Nanobody on a glutaredoxin domain: side chains around W12

Start with W12. It is a large aromatic residue on a helix of the target, exposed enough for a binder to lean on, right beside C10 and P11. Our target is a glutaredoxin domain-containing protein, and glutaredoxins use active-site cysteines to handle disulfide bonds. Around W12 the site offers two lysines, K15 and K66, a loop running through Q48, G50 and V51, and another through G63, F64 and N65. So we have an aromatic surface, positive charge and exposed backbone, all close together.

Everything here, structures and outcomes alike, is a model's prediction and not a laboratory measurement.

Residues are numbered sequentially along each chain as shown.

The target: MIKVYTTEGCPWCTKAKTYLKTKGIVFQELNIEKDEKARDEMVRKSNQRGVPVLDIDGSIIIGFNKPAIDEAINL

The binder is a nanobody, and this is the starting design: QVQLQESGGGLVQAGGSLRLSCAASGNTSNINGLGWYRQAPGKEREFVAAIDDDDDTTYADSVKGRFTISRDNAKNTVYLQMNSLKPEDTAVYYCASDSNTYWGQGTQVTVSS

Predicted starting complex, target first:
């Protein structure tokens, strides 16, 4: 399961989602402004409040870190 | 810990130019891009421009063609060249990391008519 935690109008979140889509990766988008449980989950997993945060099969990636994303998806 | 420091703000007449700088220091290995945001009095903060580690740039529609974001060779300082400035560009300009975790203190830009 791959999750991407976002907010509305977040350019870095858009880049992260587009990058995954380009790789053919299916993910669940969780908007932390609309979903309080998703926000609490993101903060617990990442120990910070900024977006984007990616959870790639349990690997927590903060920000648009392409090398870490590539490593987590084994490409 | 990362610190972001903006500089280059000031007072300028409409049609003029300013160049903002954002210097990143501390453990910058966790930063994969920097962006500029601005907040005018009584308005919400809005995105202006961003540059990632591959030098891919993104601009808000309101600044395209007038503002240019760039980065130094060491990737620790980002610049915002602001040309053809308008009174509507008056705001506090903030530098922020790609995770939106780290933010600078802001630099005031005032464009007079």
């Amino acid at each position: 399961m791959i999750k991407v935690y976002t907010t509305e109008g977040c350019p870095w979140c858009t880049k992260a989602k587009t990058y995954l889509k380009t790789k053919g990766i299916v993910f669940q988008e969780l908007n932390i402004e609309k979903d309080e449980k998703a926000r609490d989950e993101m903060v617990r997993k990442s120990n910070q409040r900024g977006v984007p945060v990616l959870d790639i099969d349990g690997s927590i990636i903060i920000g648009f870190n392409k090398p870490a994303i590539d490593e987590a998806i084994n490409l | 810990q990362v610190q972001l420091q903006e500089s280059g703000g000031g007072l300028v007449q409409a049609g003029g130019s300013l160049r903002l700088s954002c210097a990143a220091s501390g453990n910058t290995s966790n930063i994969n891009g920097l962006g500029w945001y601005r907040q005018a009095p009584g308005k919400e903060r809005e995105f202006v421009a961003a540059i990632d580690d591959d030098d891919d740039t993104t601009y808000a529609d309101s600044v395209k063609g007038r503002f240019t974001i760039s980065r130094d060779n060491a990737k620790n300082t980002v610049y915002l060249q602001m040309n053809s400035l308008k009174p509507e560009d008056t705001a506090v300009y903030y530098c922020a990391s790609d995770s939106n975790t780290y933010w600078g203190q802001g630099t005031q830009v005032t464009v007079s008519s």

In the starting model, CDR3 does much of the polar work. The D98 side chain lies on W12 and hydrogen-bonds to the backbone of F64, S99 pairs backbone to backbone with V51 and rests on I62, the N100 side chain hydrogen-bonds to the backbone of V51, and T101 hydrogen-bonds to Q48. In CDR2, A50 sits against W12, D52 forms a salt bridge with K15 while also touching W12, and D54 forms one with K66. N32 in CDR1 covers F64 and N65, and F47 in the framework rests on P11. In each round, changes are made to the best design so far, which I call the parent.

The first round is D54P, in CDR2. D54 holds the salt bridge with K66 on the target. The change is strongly disfavored by the calculation, and the parent stays. P54 only grazes K66. T58 gains a hydrogen bond to K15, but N32 loses its packing on F64, and D98 loses its hydrogen bond to that residue's backbone. The likely reason is charge: proline has none to offer a lysine.

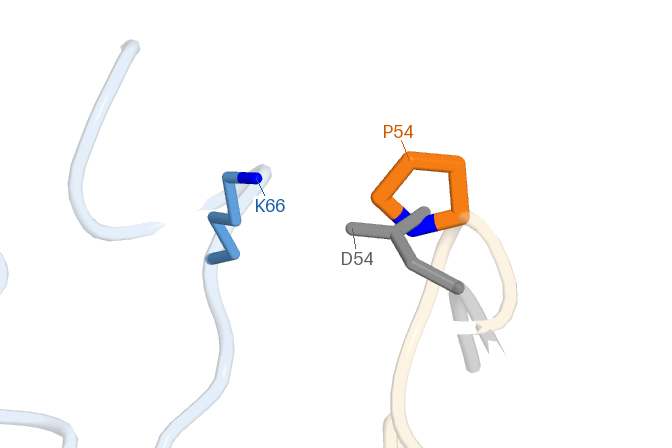
Close-up of D54P, with the old side chain in gray, the new one in orange and the target's K66 in blue. In every panel, a dashed line is a polar contact in that particular model; the discussion ignores those that don't recur across predictions.

Next, two changes in CDR3: S97D+S99F. S97 lightly touches W12, while S99 pairs with the V51 backbone and rests on I62. Predicted binding is reduced by a wide margin, so the parent is kept. Neither new residue is placed with confidence. Perhaps a large aromatic ring is too bulky where a small serine sat, but with S97D alongside, the pair can't be untangled.

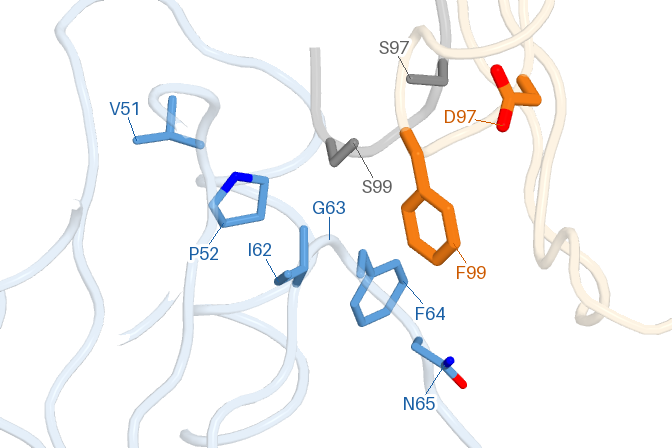
Close-up of S97D+S99F, with V51, P52, I62, G63, F64 and N65 of the target drawn.

Now CDR1, with L34Y. L34 makes only slight contact with W12. Would a second aromatic ring help here? In silico, the variant underperforms the parent badly and is dropped. Y34 has no reliable position in the model, so there are no new contacts to read. Tyrosine is larger than leucine and carries a polar hydroxyl, and either could be the problem.

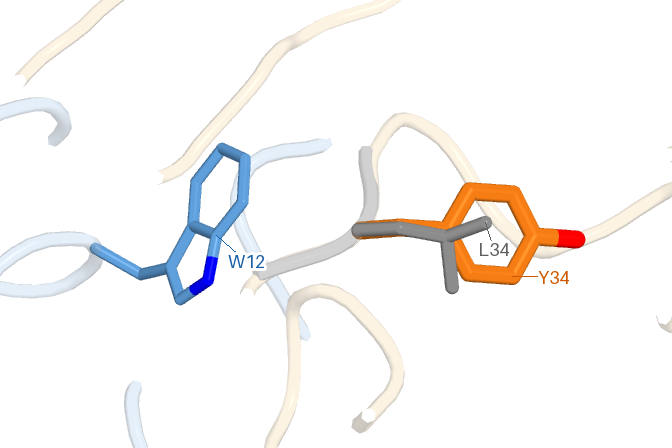
Close-up of L34Y, with W12 of the target drawn.

The next round is L34N+A50Y. L34 is the residue we just met, and A50, in CDR2, sits directly against W12. The calculation disfavors this pair heavily, and the parent remains. The model is unsure where either new side chain goes. Asparagine gives up leucine's greasy surface and tyrosine is far bulkier than alanine, so either change may contribute, and nothing here separates them.

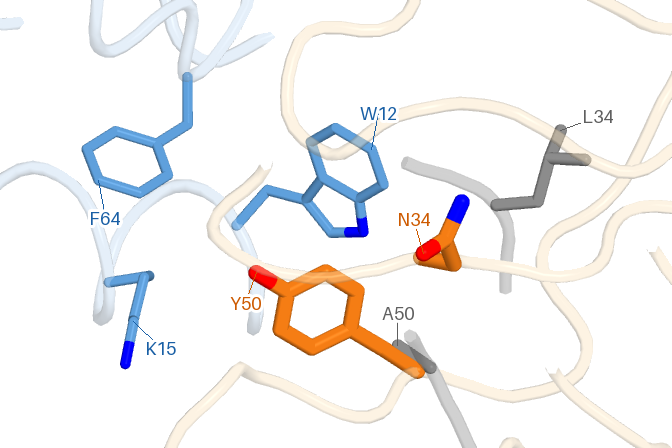
Close-up of L34N+A50Y, with W12, K15 and F64 of the target drawn.

At the end of the CDR3 contact stretch comes T101I. T101 hydrogen-bonds to Q48 on the target loop, and isoleucine can't do that with its side chain. The change is favored by the calculation, so I101 is carried forward in the new parent. I101 now packs against Q48. A plausible reason is that the larger nonpolar side chain covers more of the glutamine, which is worth more here than the lost hydrogen bond.

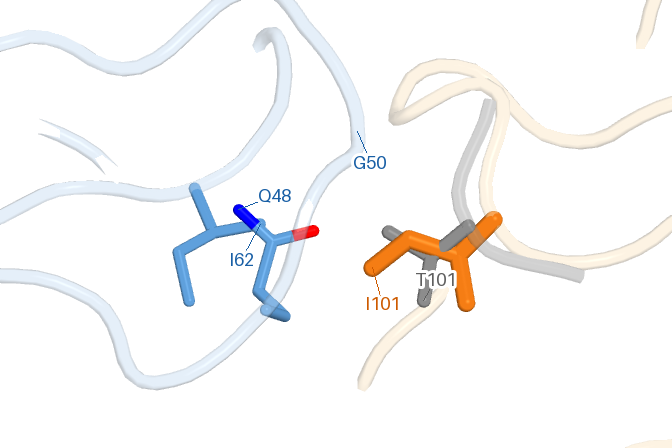
Close-up of T101I, with Q48, G50 and I62 of the target drawn.

We stay in CDR3 for S97P+D98N. S97 brushes W12. D98 lies on W12 and its side chain bonds to the F64 backbone. Predicted binding is much reduced, and the parent is unchanged. Both new residues lack a confident placement. Asparagine is still polar but has lost the negative charge, while proline stiffens the chain next door. Either could matter, and the round doesn't say which.

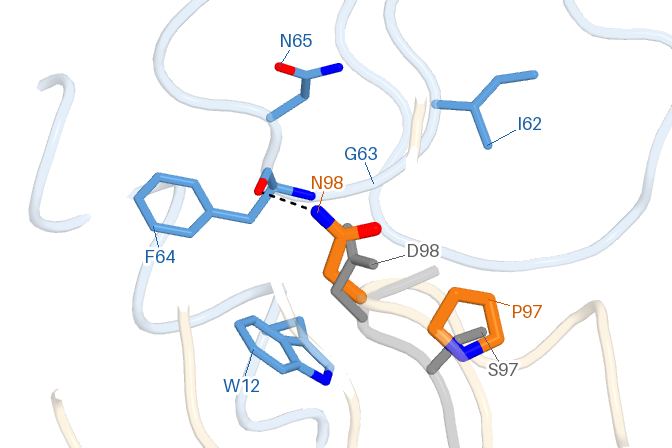
Close-up of S97P+D98N, with W12, I62, G63, F64 and N65 of the target drawn.

The next pair spans two loops: D54Q+N100L. D54 is the partner of K66, and the N100 side chain hydrogen-bonds to the backbone of V51. This variant falls far behind the parent in silico and is set aside. The model settles on no clear position for Q54 or L100. Glutamine is polar but uncharged, and leucine's side chain can't hydrogen-bond, so each change removes something the parent uses. Their shares of the loss remain unknown.

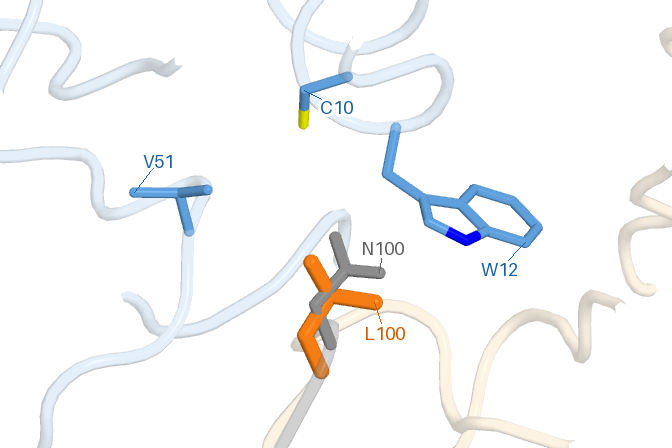
Close-up of D54Q+N100L, with C10, W12 and V51 of the target drawn.

In CDR2 we take D52S+T58A. D52 touches W12 and K15 and forms the salt bridge with K15, which T58 only skims. The calculation strongly disfavors the pair, and the parent holds. S52 still packs on W12 but no longer engages K15, and A58 touches that lysine as lightly as T58 did. The contacts point to the missing charge at 52, though T58A isn't tested alone.

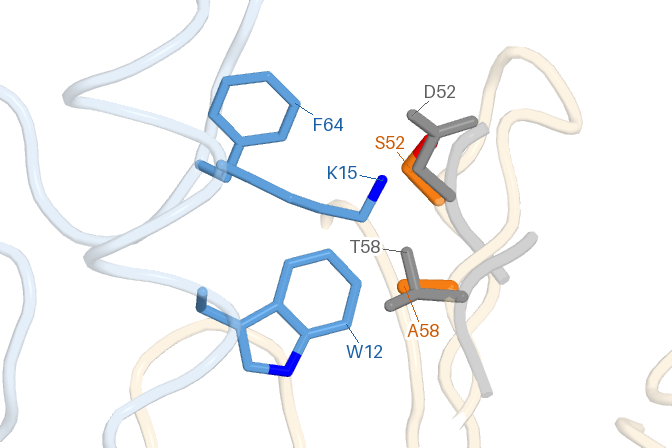
Close-up of D52S+T58A, with W12, K15 and F64 of the target drawn.

G33E+D98F joins CDR1 to CDR3. G33 comes close to W12 without really packing, and D98 has the W12 and F64 contacts described earlier. Predicted binding drops a long way, and the parent stays. Neither E33 nor F98 is modelled with confidence. Phenylalanine might seem a natural neighbor for W12, but its side chain can't hydrogen-bond to the F64 backbone. Glutamate also adds bulk and charge where glycine had no side chain, so the cause is shared or unclear.

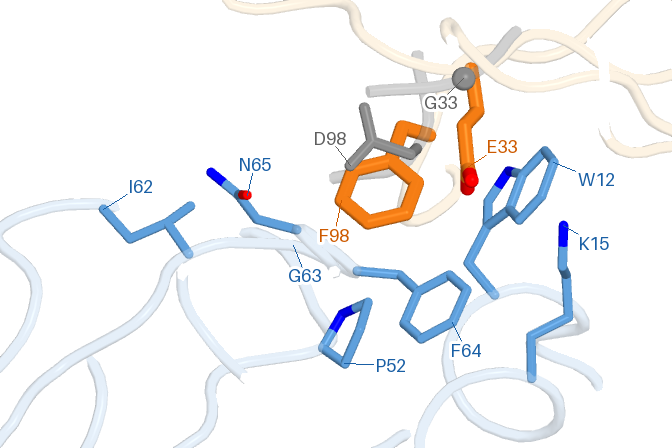
Close-up of G33E+D98F, with W12, K15, P52, I62, G63, F64 and N65 of the target drawn.

The next round is N100G+I101T. N100 bonds through its side chain to the V51 backbone, and I101 packs on Q48. The second change restores the starting threonine. The variant underperforms in silico, by a plain margin though not among the largest, and the parent is retained. G100 grazes G50 and V51, T101 recovers its hydrogen bond to Q48, and the backbone of S99 gains one to Q48 as well. Glycine has no side chain to replace asparagine's bond, which may explain part of the loss. Undoing I101 may explain another part.

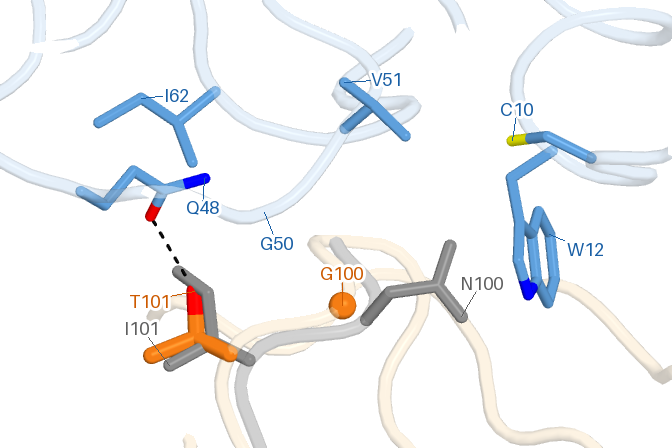
Close-up of N100G+I101T, with C10, W12, Q48, G50, V51 and I62 of the target drawn.

N100M now tests position 100 by itself. What N100 supplies is the side-chain hydrogen bond to the backbone of V51. Predicted binding is sharply reduced, and the parent survives. Yet M100 does find contacts: it packs on C10 and W12, and Y37 of the binder gains a hydrogen bond to W12. The inference is that greasy contact here doesn't repay the loss of the polar bond to the loop.

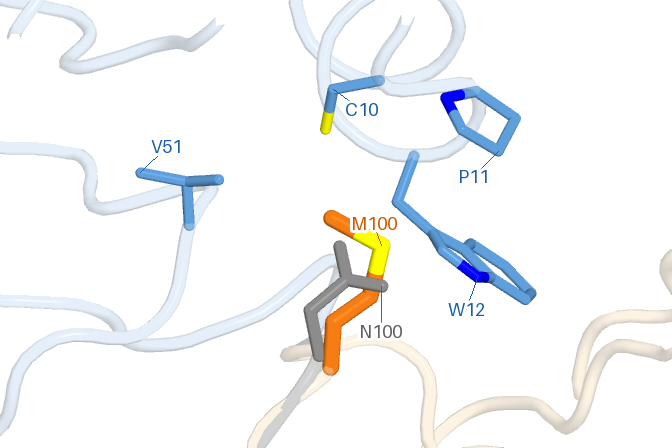
Close-up of N100M, with C10, P11, W12 and V51 of the target drawn.

T58E, in CDR2, places an acid near a lysine. T58 has only a light touch on K15. The change is disfavored, moderately rather than severely, and the parent goes on. E58 touches K15 no more firmly than T58 did. The contacts don't explain the loss. They show only that opposite charge nearby hasn't produced a salt bridge.

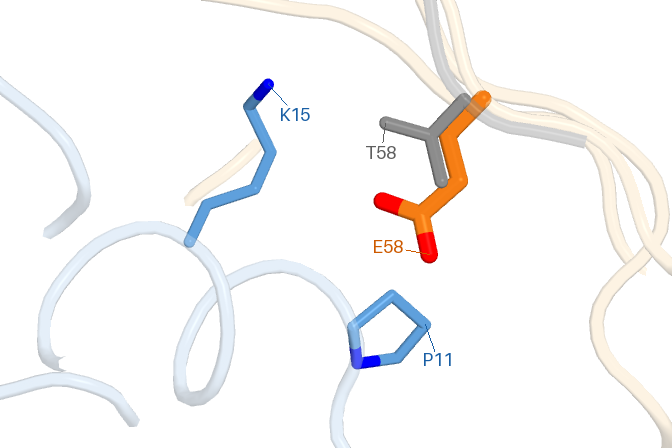
Close-up of T58E, with P11 and K15 of the target drawn.

Then comes N32L+D98W. N32, in CDR1, covers F64 and N65, and D98 is again the residue on W12 with a bond to the F64 backbone. The calculation puts this far below the parent, which stays in place. Neither L32 nor W98 gets a trustworthy position. Tryptophan is much bulkier than aspartate and lacks its charge, a likely handicap at 98, but the contribution of N32L is hidden.

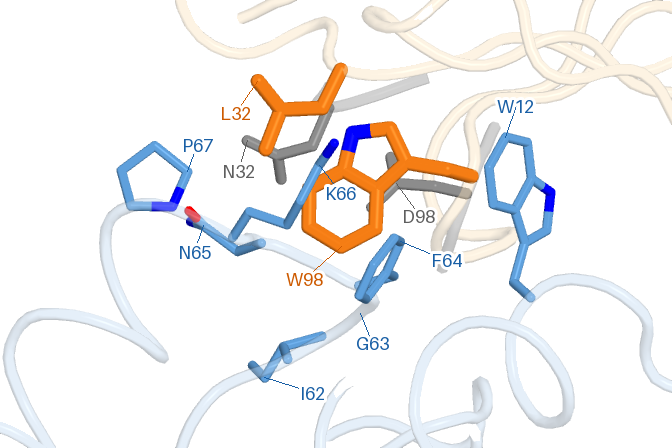
Close-up of N32L+D98W, with W12, I62, G63, F64, N65, K66 and P67 of the target drawn.

D98L gives us position 98 alone. The old contacts are the same: W12, and the backbone of F64. On its own, this change costs a great deal of predicted binding, and the parent is kept. L98 has no confident placement. Leucine is similar in size to aspartate but nonpolar, so the loss probably reflects the missing polar, charged group.

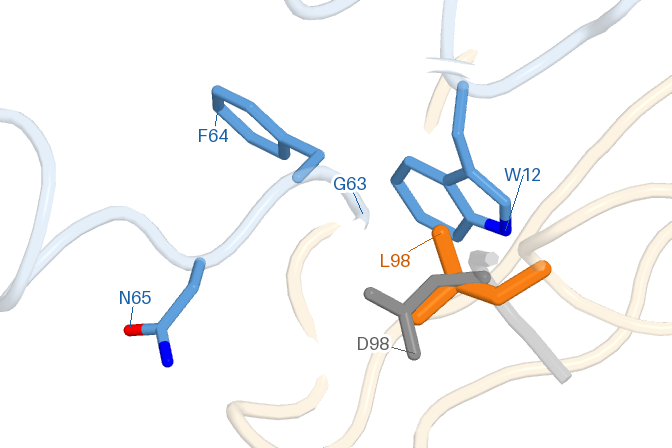
Close-up of D98L, with W12, G63, F64 and N65 of the target drawn.

Both acids change in D52E+D98K. D52 forms the salt bridge with K15 and touches W12, and D98 plays its usual part. In silico the pair underperforms by a large margin, leaving the parent as it was. The model can't settle E52 or K98. Lysine reverses the charge at 98, which fits poorly with a position that already suffers when the acid is lost. Glutamate keeps its charge on a longer side chain, and its own effect can't be read here.

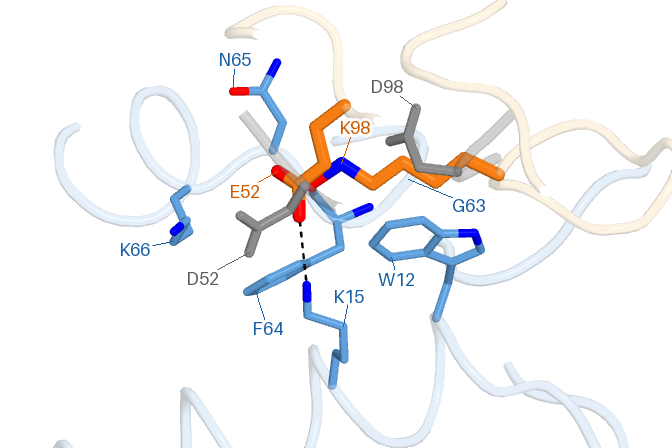
Close-up of D52E+D98K, with W12, K15, G63, F64, N65 and K66 of the target drawn.

Back in CDR1, we try N32Y+L34V. N32 covers F64 and N65, and L34 only skims W12. This one outperforms the parent in silico, so both changes are carried forward. Y32 keeps F64 and N65, adds packing on P67, and hydrogen-bonds to N65. V34 touches W12 as lightly as before. The new contacts all belong to Y32, whose ring adds surface while its hydroxyl keeps it polar, but the pair is scored together.

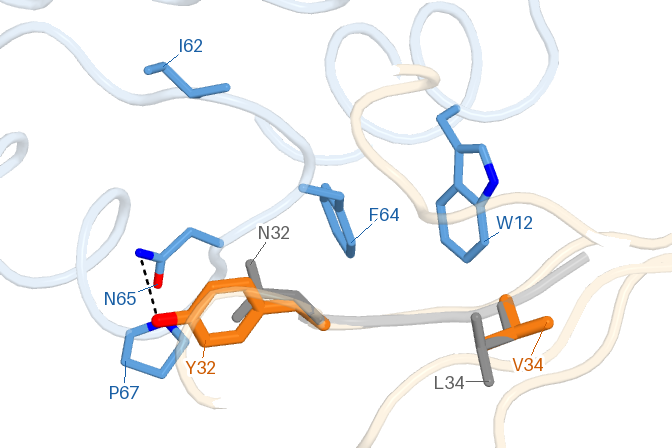
Close-up of N32Y+L34V, with W12, I62, F64, N65 and P67 of the target drawn.

The next round is T28I+A50L. T28, in CDR1, has no steady contact with the target, and A50 packs on W12. Predicted binding is improved, and both changes join the parent. I28 still has no steady contact, while L50 reaches P11 and K15 as well as W12. Leucine's larger nonpolar surface is the likely benefit, though T28I can't be ruled out as a contributor.

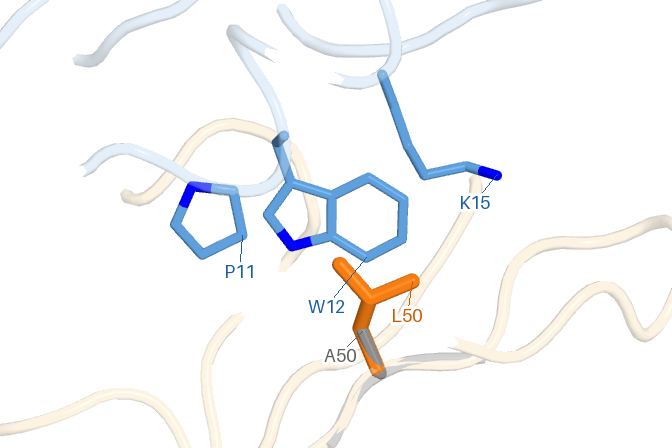
Close-up of A50L, with P11, W12 and K15 of the target drawn.

That parent is the best design of the run, carrying T28I, N32Y, L34V, A50L and T101I. The calculation favors it over the starting design by a large margin, and its predicted interface is confident. The sequence: QVQLQESGGGLVQAGGSLRLSCAASGNISNIYGVGWYRQAPGKEREFVALIDDDDDTTYADSVKGRFTISRDNAKNTVYLQMNSLKPEDTAVYYCASDSNIYWGQGTQVTVSS

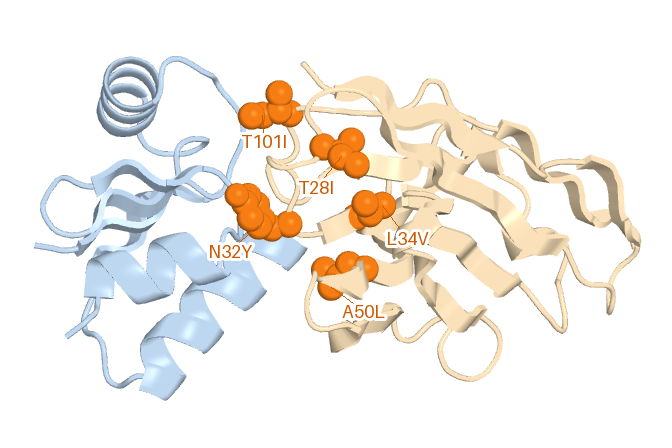
The whole final complex, with the target in pale blue, the binder in pale orange and the side chains that differ from the start as orange spheres.

So what does this target want from a binder, as far as the predictions go? They favor keeping an acid at 98, where it meets W12 and the F64 backbone. Every replacement loses heavily, and D98L shows that loss in isolation. They favor D54 opposite K66, with D54P as the clean test, and D52 opposite K15, though 52 is only ever changed in company. At 100 they favor asparagine's hydrogen bond to the V51 backbone: methionine fails alone, and leucine and glycine fail in pairs.

Nonpolar surface helps in chosen places. Isoleucine at 101 suits Q48, and leucine at 50 appears to suit P11, W12 and K15, while tyrosine at 50 sits in a losing pair. At 32, tyrosine looks well matched to F64, N65 and P67. Position 34 seems to want a modest nonpolar side chain, since valine is tolerated and tyrosine is not.

What to avoid is greasy or bulky side chains in place of D98 or N100, and the loss of the acids that face the lysines. Adding another acid isn't automatically useful either, as T58E shows. S99 is best left small until a variant tests it alone.